# Substitutions in a minibinder against General stress protein 26

A phenylalanine on a strand of General stress protein 26, from Pseudomonadota, sits in a cluster of hydrophobic side chains from a 67-residue minibinder. All structures here are modeled, so every effect on binding is a prediction rather than a measurement.

Target sequence: MQRSQEFKNVAQAMGKIDFCMMQTVGEQGVRTRPMSNNGEVEYDGDNWFFTSADTVKVREIQQDARVQLVFVDSQAVNFIAVWGRGEVVEDAGLKKKLWREELKEWFPEGPEDKDVLLIKVSATRIQSWGQMGEHVLHLDA

Starting binder: GELPFDNSPEDQQAWKNFLKMLKAWNAFKASKGKKKRKKARKAFLKAASKNVDEDPDTIYHALAKKQ

Computed backbone of the complex, before any changes:
């Protein structure tokens, strides 16, 4: 995957954003919810999220991999939209590697909690708006 | 340009709730002192809970454990 300057700018901006909205596709329409973004992980085209296993988002991603993420900066003047494919990942080593202490507020049993899974969202298209300018990136080459 | 996803009334309300959650999060990050941070954190968690539909997610799990 080729890393343009525009990609590097988007990755840097995304790394400063704590939350995004994740949209998943179900039989009764699109569902959306906030998800925590780990800015300590350098964005390379894949976003990683922790989730409880028994949730609609996990079931919907397993049935339809289309996922959209929308990142909004703290001043709500820049937006980054990611169209991608979601994958539910069960990997104890990776959970430990990606773990942040703040996650204990949401997952008190820590990274060994078997009810906690990872979602990987692999970008195919990224679009940005706002004060950062309007750009469209295609990542599936 | 065009919005990144469907702009239905349900999506508009979800976005309004999300922006309120972000404001509460920023207030929590800016808060100082144990009492003010504890209150601001509680306000953020309450605002975050309004962004969850019927499904458990990371925010609800943490809230269910805090009593």
């Amino acid at each position: 995957m080729q890393r343009s300057q525009e990609f590097k700018n988007v990755a840097q901006a995304m790394g400063k954003i704590d939350f995004c909205m994740m949209q998943t596709v179900g039989e009764q329409g699109v569902r959306t919810r906030p998800m925590s973004n780990n800015g300590e992980v350098e964005y390379d085209g894949d976003n990683w999220f922790f989730t409880s296993a028994d949730t609609v988002k996990v079931r919907e991603i397993q049935q339809d991999a289309r996922v959209q993420l929308v990142f909004v900066d703290s001043q709500a003047v820049n937006f980054i939209a990611v169209w991608g494919r979601g994958e539910v990942v069960e990997d104890a080593g990776l959970k430990k590697k990606l773990w942040r202490e703040e996650l204990k507020e949401w997952f008190p049993e820590g990274p060994e909690d078997k009810d906690v899974l990872l979602i990987k969202v692999s970008a195919t298209r990224i679009q940005s708006w706002g004060q950062m300018g309007e750009h469209v990136l295609h990542l599936d080459a | 340009g065009e919005l990144p996803f469907d702009n239905s009334p349900e999506d508009q309300q979800a976005w309004k709730n999300f922006l309120k959650m972000l404001k509460a999060w920023n207030a929590f990050k800016a808060s100082k002192g144990k009492k003010k941070r504890k209150k601001a954190r509680k306000a953020f968690l309450k605002a975050a809970s309004k962004n969850v539909d019927e499904d458990p997610d990371t925010i609800y799990h943490a809230l269910a454990k805090k009593q």

That phenylalanine is target Phe19, and the binder surrounds it with Phe18, Met21, Leu22, Trp25 and Phe44. Each mutant is compared with the working design, the best binder up to that point.

## 1. Asp11 to Asn and Lys66 to Tyr

Together, Asp11 to Asn and Lys66 to Tyr greatly strengthen predicted binding. In helix 1, Asp11 only grazes target Gln23, whereas Asn11 hydrogen-bonds to target Thr32. In helix 3, position 66 trades a faint contact with target Glu105 for another with Asp18. Binder Leu3 and His61 also gain contacts. Neither substitution can be credited alone, and both enter the working design.

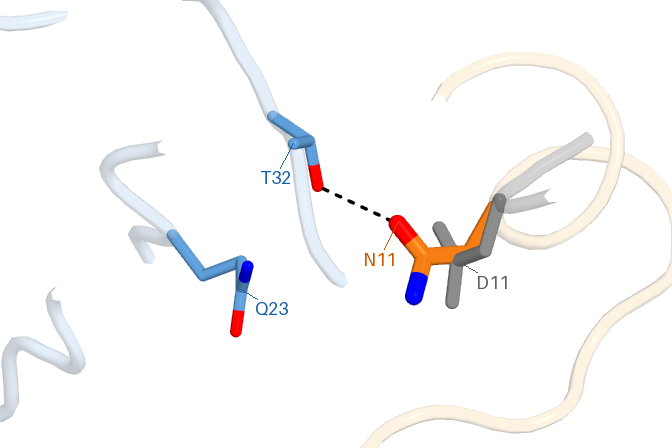
Asp11 to Asn, with the old side chain gray, the new one orange, and target Gln23 and Thr32 blue. Only one of the repeated predictions is pictured each time, with dashes for its possible hydrogen bonds; the text goes by what most predictions agree on, which may be fewer bonds.

## 2. Glu2 to Ser and Phe5 to His

The mutant with Glu2 to Ser and Phe5 to His roughly keeps its predicted affinity. In the N-terminal loop, position 2 swaps a salt bridge with target Arg125 for a backbone hydrogen bond to Arg66. Position 5 stops packing against target Gln68, Ala81 and Trp83. New polar contacts from binder Asp53 and Asp55 may compensate. Neither substitution is kept.

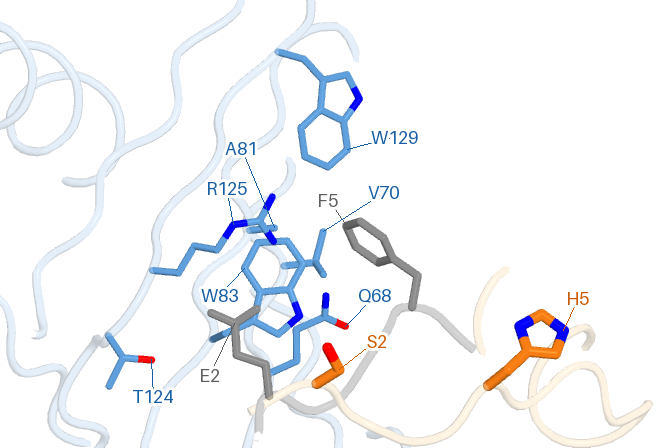
Glu2 to Ser and Phe5 to His, near target Gln68, Ala81, Trp83 and Arg125.

## 3. Tyr60 to Ile

With Tyr60 to Ile, computed affinity is similar to the working design's. Either side chain rests against target Trp106 from helix 3, suggesting that this contact needs no aromatic ring on the binder. Tyr60 stays.

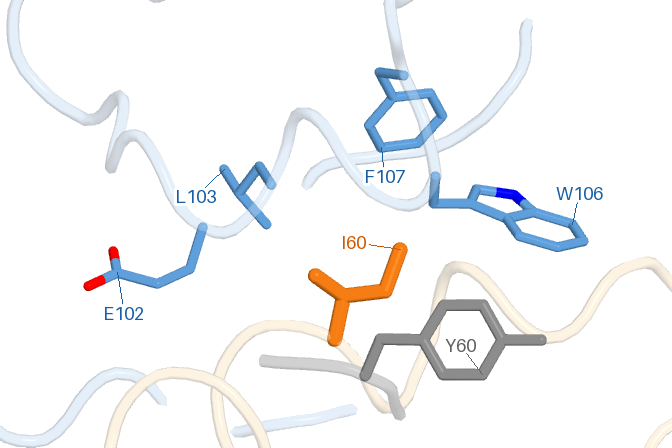
Tyr60 to Ile, with target Glu102, Leu103, Trp106 and Phe107.

## 4. Asp57 to Ile

The expected effect of Asp57 to Ile on affinity is beneficial. In helix 3, the aspartate hydrogen-bonds to target Ser52, pairs with Lys57 and touches Phe107. Isoleucine instead nestles among target Phe50, Thr51, Trp99, Phe107 and Val116, a largely nonpolar pocket that probably suits it better than a charged group. Binder Asp55 takes over the bonding to target Ser52. Ile57 is carried forward.

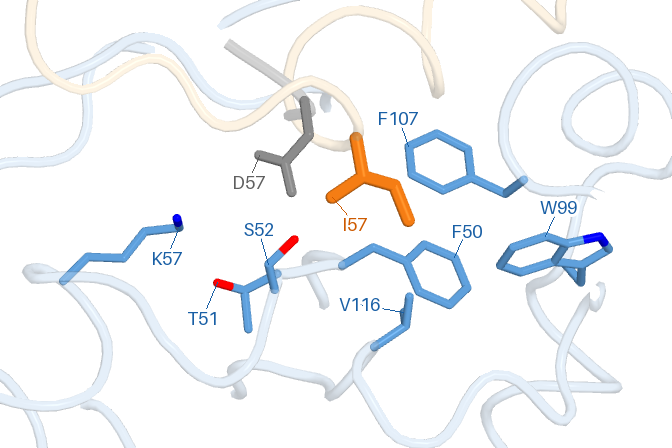
Asp57 to Ile, among target Phe50, Ser52, Lys57, Trp99, Phe107 and Val116.

## 5. Glu2 to Leu and Phe5 to Arg

Modeling flags Glu2 to Leu with Phe5 to Arg as possibly neutral for affinity. Leu2 loses the salt bridge to target Arg125 but still meets Trp83, and its backbone bonds to target Arg66. Arg5 finds no lasting partner, where phenylalanine lies against target Gln68, Trp83 and Trp129. The loop seems adaptable, and the working design is unchanged.

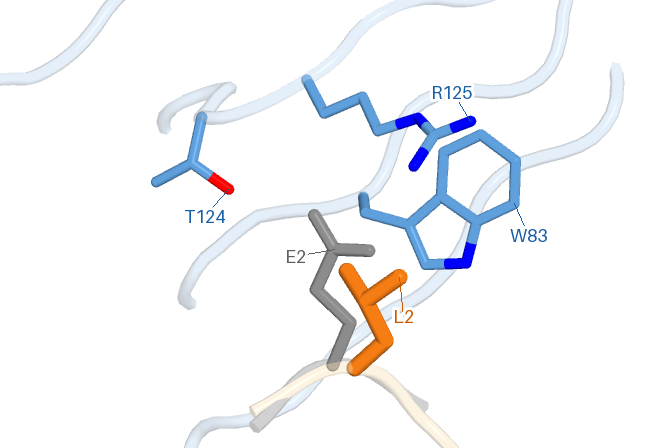
Glu2 to Leu, with target Trp83, Thr124 and Arg125.

## 6. Glu2 to Asn

Glu2 to Asn keeps this binder's predicted affinity about level. Asparagine retains the contact with target Trp83 and gives up the one with Arg125, so the salt bridge appears to add little. Glu2 remains.

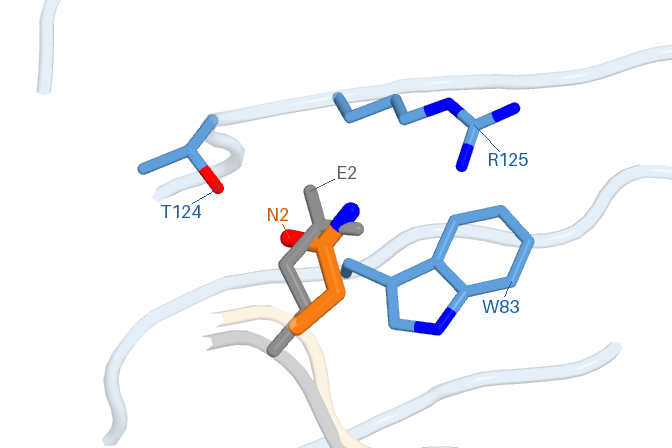
Glu2 to Asn, beside target Trp83 and Arg125.

## 7. Phe18 to Tyr

Phe18 to Tyr leaves modeled binding essentially unchanged. This helix 1 ring still sits against target Phe19, Cys20, Met21 and Pro34. Tyrosine adds hydrogen bonds to the target backbone at Phe19 and Cys20 but loses touch with Val72, perhaps an even trade. It is not adopted.

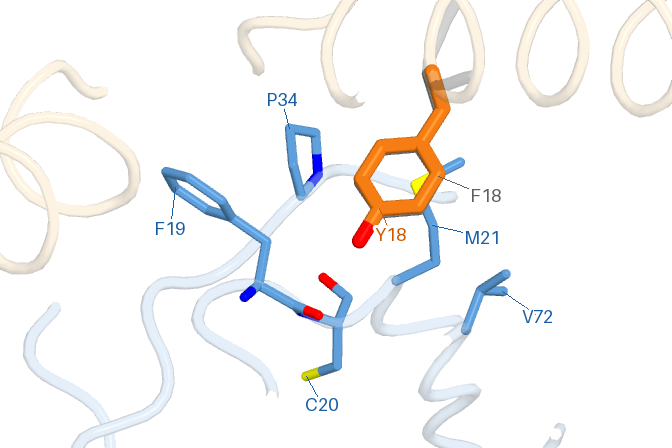
Phe18 to Tyr, with target Phe19, Cys20, Met21, Pro34 and Val72.

## 8. Ala14 to Val

The Ala14 to Val mutant is expected to keep about the same affinity. Alanine in helix 1 just brushes target Met21 and Thr32, while the larger valine makes fuller contact with Thr32. That extra packing seems to matter little, and Ala14 stays.

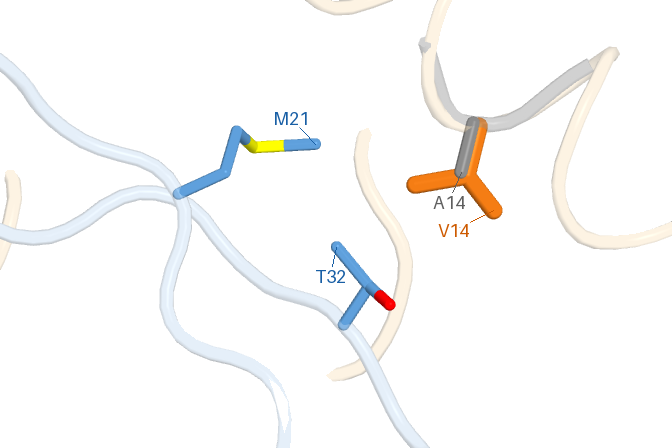
Ala14 to Val, near target Met21 and Thr32.

## 9. Glu2 to Leu

For Glu2 to Leu alone, predicted affinity is close to the working design's. Leucine lies against target Trp83 and Arg125 as glutamate does, but without the charge pairing, which again looks dispensable. The substitution is set aside.

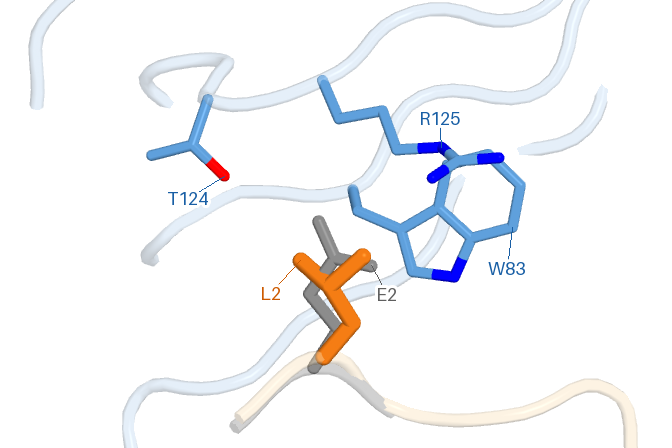
Glu2 to Leu, beside target Trp83 and Arg125.

## 10. Asn26 to Lys

No appreciable effect on affinity is expected from Asn26 to Lys. The helix 1 asparagine hydrogen-bonds to target Ser74 and touches Gln75. Lysine touches both without that bond, which may be worth little more than bonding to water. Asn26 is retained.

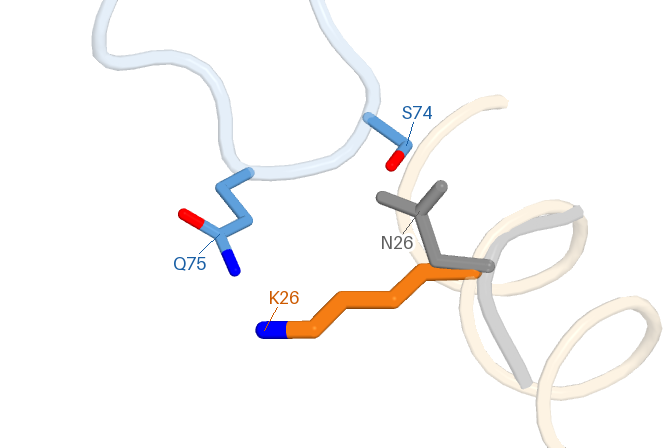
Asn26 to Lys, with target Ser74 and Gln75.

## 11. Asn26 to Asp

Asn26 to Asp is flagged as possibly making no difference to predicted affinity. The similarly shaped aspartate preserves the hydrogen bond to target Ser74 and packs there instead of on Gln75. This position appears to accept either charge, and the working design stands.

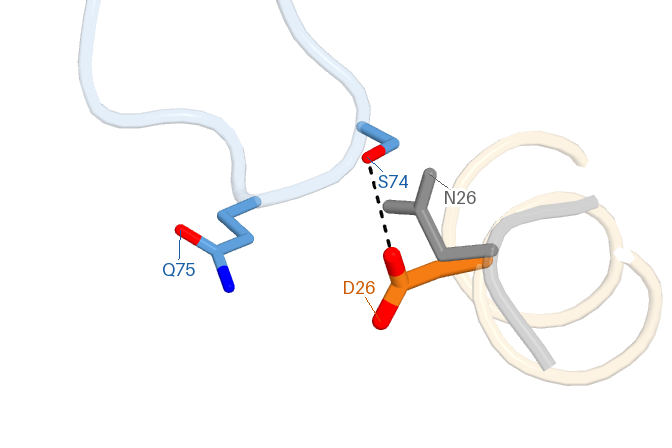
Asn26 to Asp, with target Ser74 and Gln75.

## 12. Tyr60 to Ile alongside Ile57

With binder Ile57 now present, Tyr60 to Ile holds computed affinity about steady. Tyrosine contacts target Trp106 and Phe107, while isoleucine contacts target Leu103 and Trp106. One hydrophobic contact plausibly replaces another, and Tyr60 again stays.

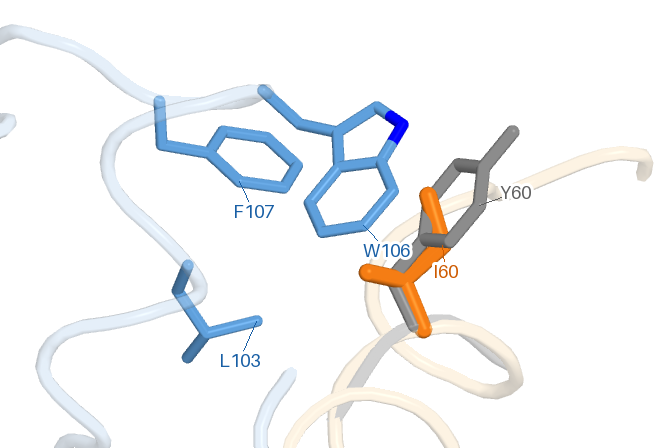
Tyr60 to Ile, near target Leu103, Trp106 and Phe107.

## 13. Trp25 to Gln

Trp25 to Gln greatly weakens predicted binding. From helix 1, tryptophan covers target Asp18 and Phe19 and hydrogen-bonds to Asp18. Glutamine keeps that bond and touches Phe19, so the loss likely reflects the missing broad indole surface. Binder Leu3 also loses its backbone bonds to target Gln68 and Trp83. Trp25 is kept.

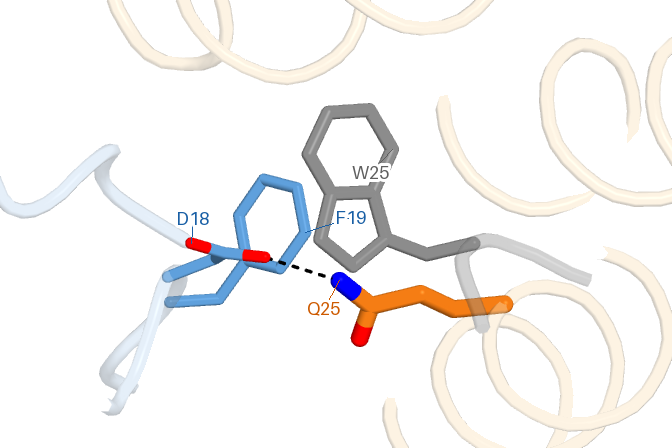
Trp25 to Gln, with target Asp18 and Phe19.

## 14. Phe18 to Trp

The Phe18 to Trp mutant is predicted to lose affinity. Tryptophan still meets target Cys20, Met21, Pro34 and Val72, but not Phe19, which both phenylalanine and tyrosine reach. The larger ring may fit poorly here, and binder Leu3 loses backbone bonds to the target as well. Phe18 remains.

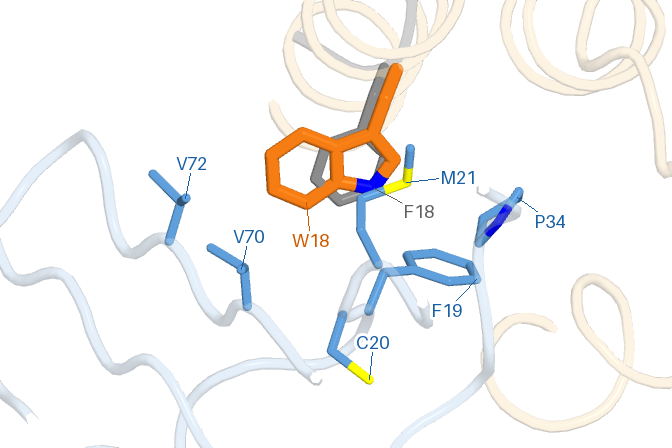
Phe18 to Trp, among target Phe19, Cys20, Met21, Pro34 and Val72.

## 15. Asp55 to Gln

With Asp55 to Gln, modeled affinity is similar to the working design's. This loop aspartate hydrogen-bonds to target Ser52 and forms a salt bridge with target Lys57, while glutamine holds no stable contact. The contacts do not readily explain why that costs so little. Asp55 stays.

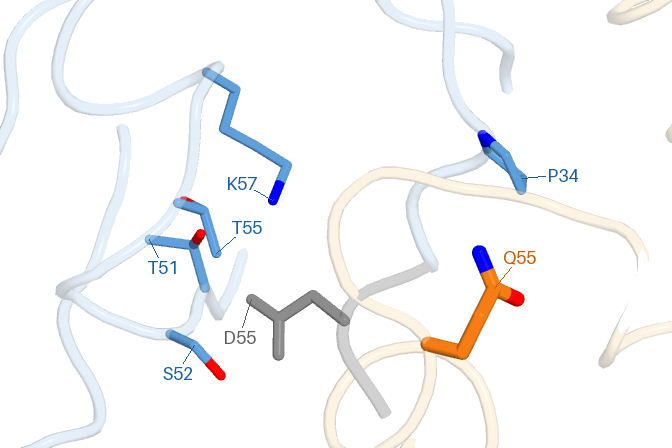
Asp55 to Gln, near target Thr51, Ser52, Thr55 and Lys57.

## 16. Lys29 to Ser and His61 to Gln

The predicted effect of Lys29 to Ser with His61 to Gln is detrimental to affinity. In helix 1, serine loses lysine's salt bridge with target Asp18. In helix 3, glutamine still touches target Ser36 and Phe50 but lacks histidine's packing and hydrogen bonds with Arg100. Either substitution could be responsible, and both are dropped.

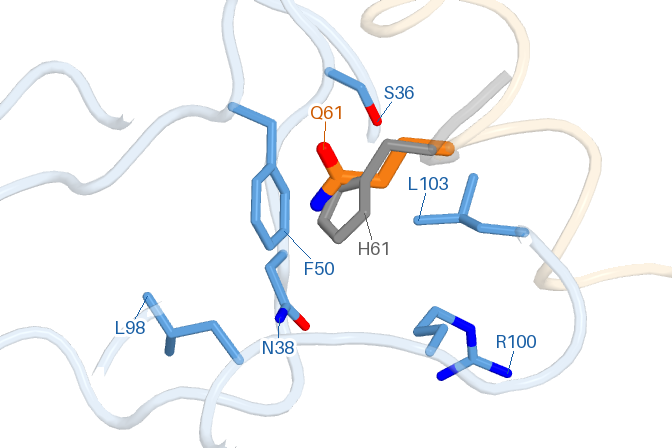
His61 to Gln, with target Ser36, Asn38, Phe50 and Arg100.

## 17. His61 to Leu

Modeling marks His61 to Leu as possibly neutral for affinity. Leucine keeps target Ser36 and Phe50 and exchanges Arg100 for the nonpolar Leu103. The bonds to Arg100 therefore seem replaceable. This casts suspicion on binder Ser29 in the previous mutant, although leucine may compensate where glutamine cannot. His61 is retained.

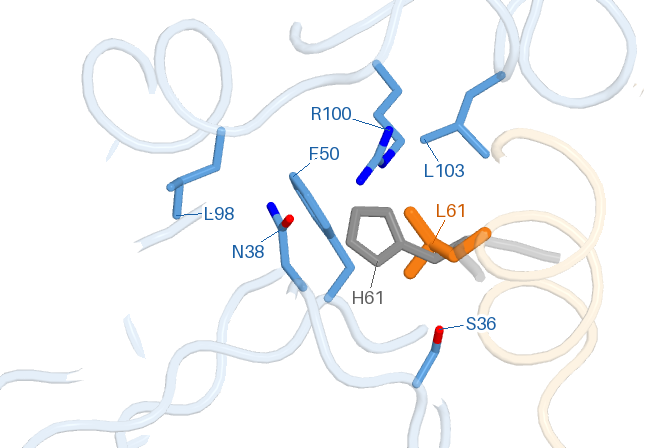
His61 to Leu, with target Ser36, Phe50, Arg100 and Leu103.

## 18. Glu54 to Met

Glu54 to Met raises this binder's predicted affinity. The loop glutamate has no persistent partner on the target, whereas methionine lies against target Pro34, probably extending the hydrophobic cover over that ring. Binder Thr58 also gains contact with target Phe19 and Ser36. Met54 joins the working design.

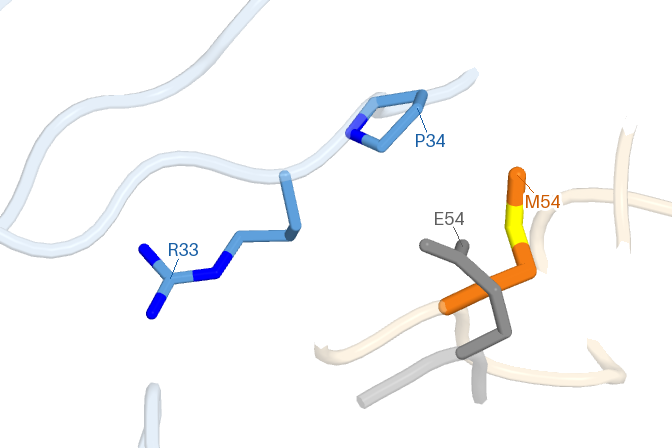
Glu54 to Met, beside target Arg33 and Pro34.

## The resulting design and what the target favors

The best design overall carries Asp11 to Asn, Glu54 to Met, Asp57 to Ile and Lys66 to Tyr. It ranks far above the start in predicted binding, and its interface is modeled with confidence.

Final binder: GELPFDNSPENQQAWKNFLKMLKAWNAFKASKGKKKRKKARKAFLKAASKNVDMDPITIYHALAKYQ

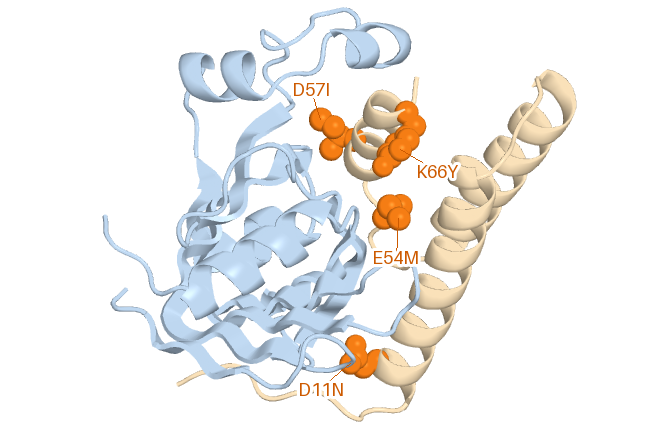
The whole final complex, with the target pale blue, the binder pale orange and side chains that differ from the start as orange spheres.

The predictions favor a binder that covers target Phe19 and Pro34 with well-fitted hydrophobic side chains: tryptophan at 25, phenylalanine or tyrosine at 18, and methionine at 54. They also favor nonpolar isoleucine over aspartate at 57, facing target Phe50, Phe107 and Val116. Binder Asn11 and Tyr66 are supported only as a pair, and Lys29 is prudent to keep opposite target Asp18.

Binder positions 2, 5, 14, 26, 55 and 60 tolerate the substitutions tried without clear gain, as does 61 with leucine. The predictions argue against reducing Trp25 to glutamine, enlarging Phe18 to tryptophan, or combining serine at 29 with glutamine at 61.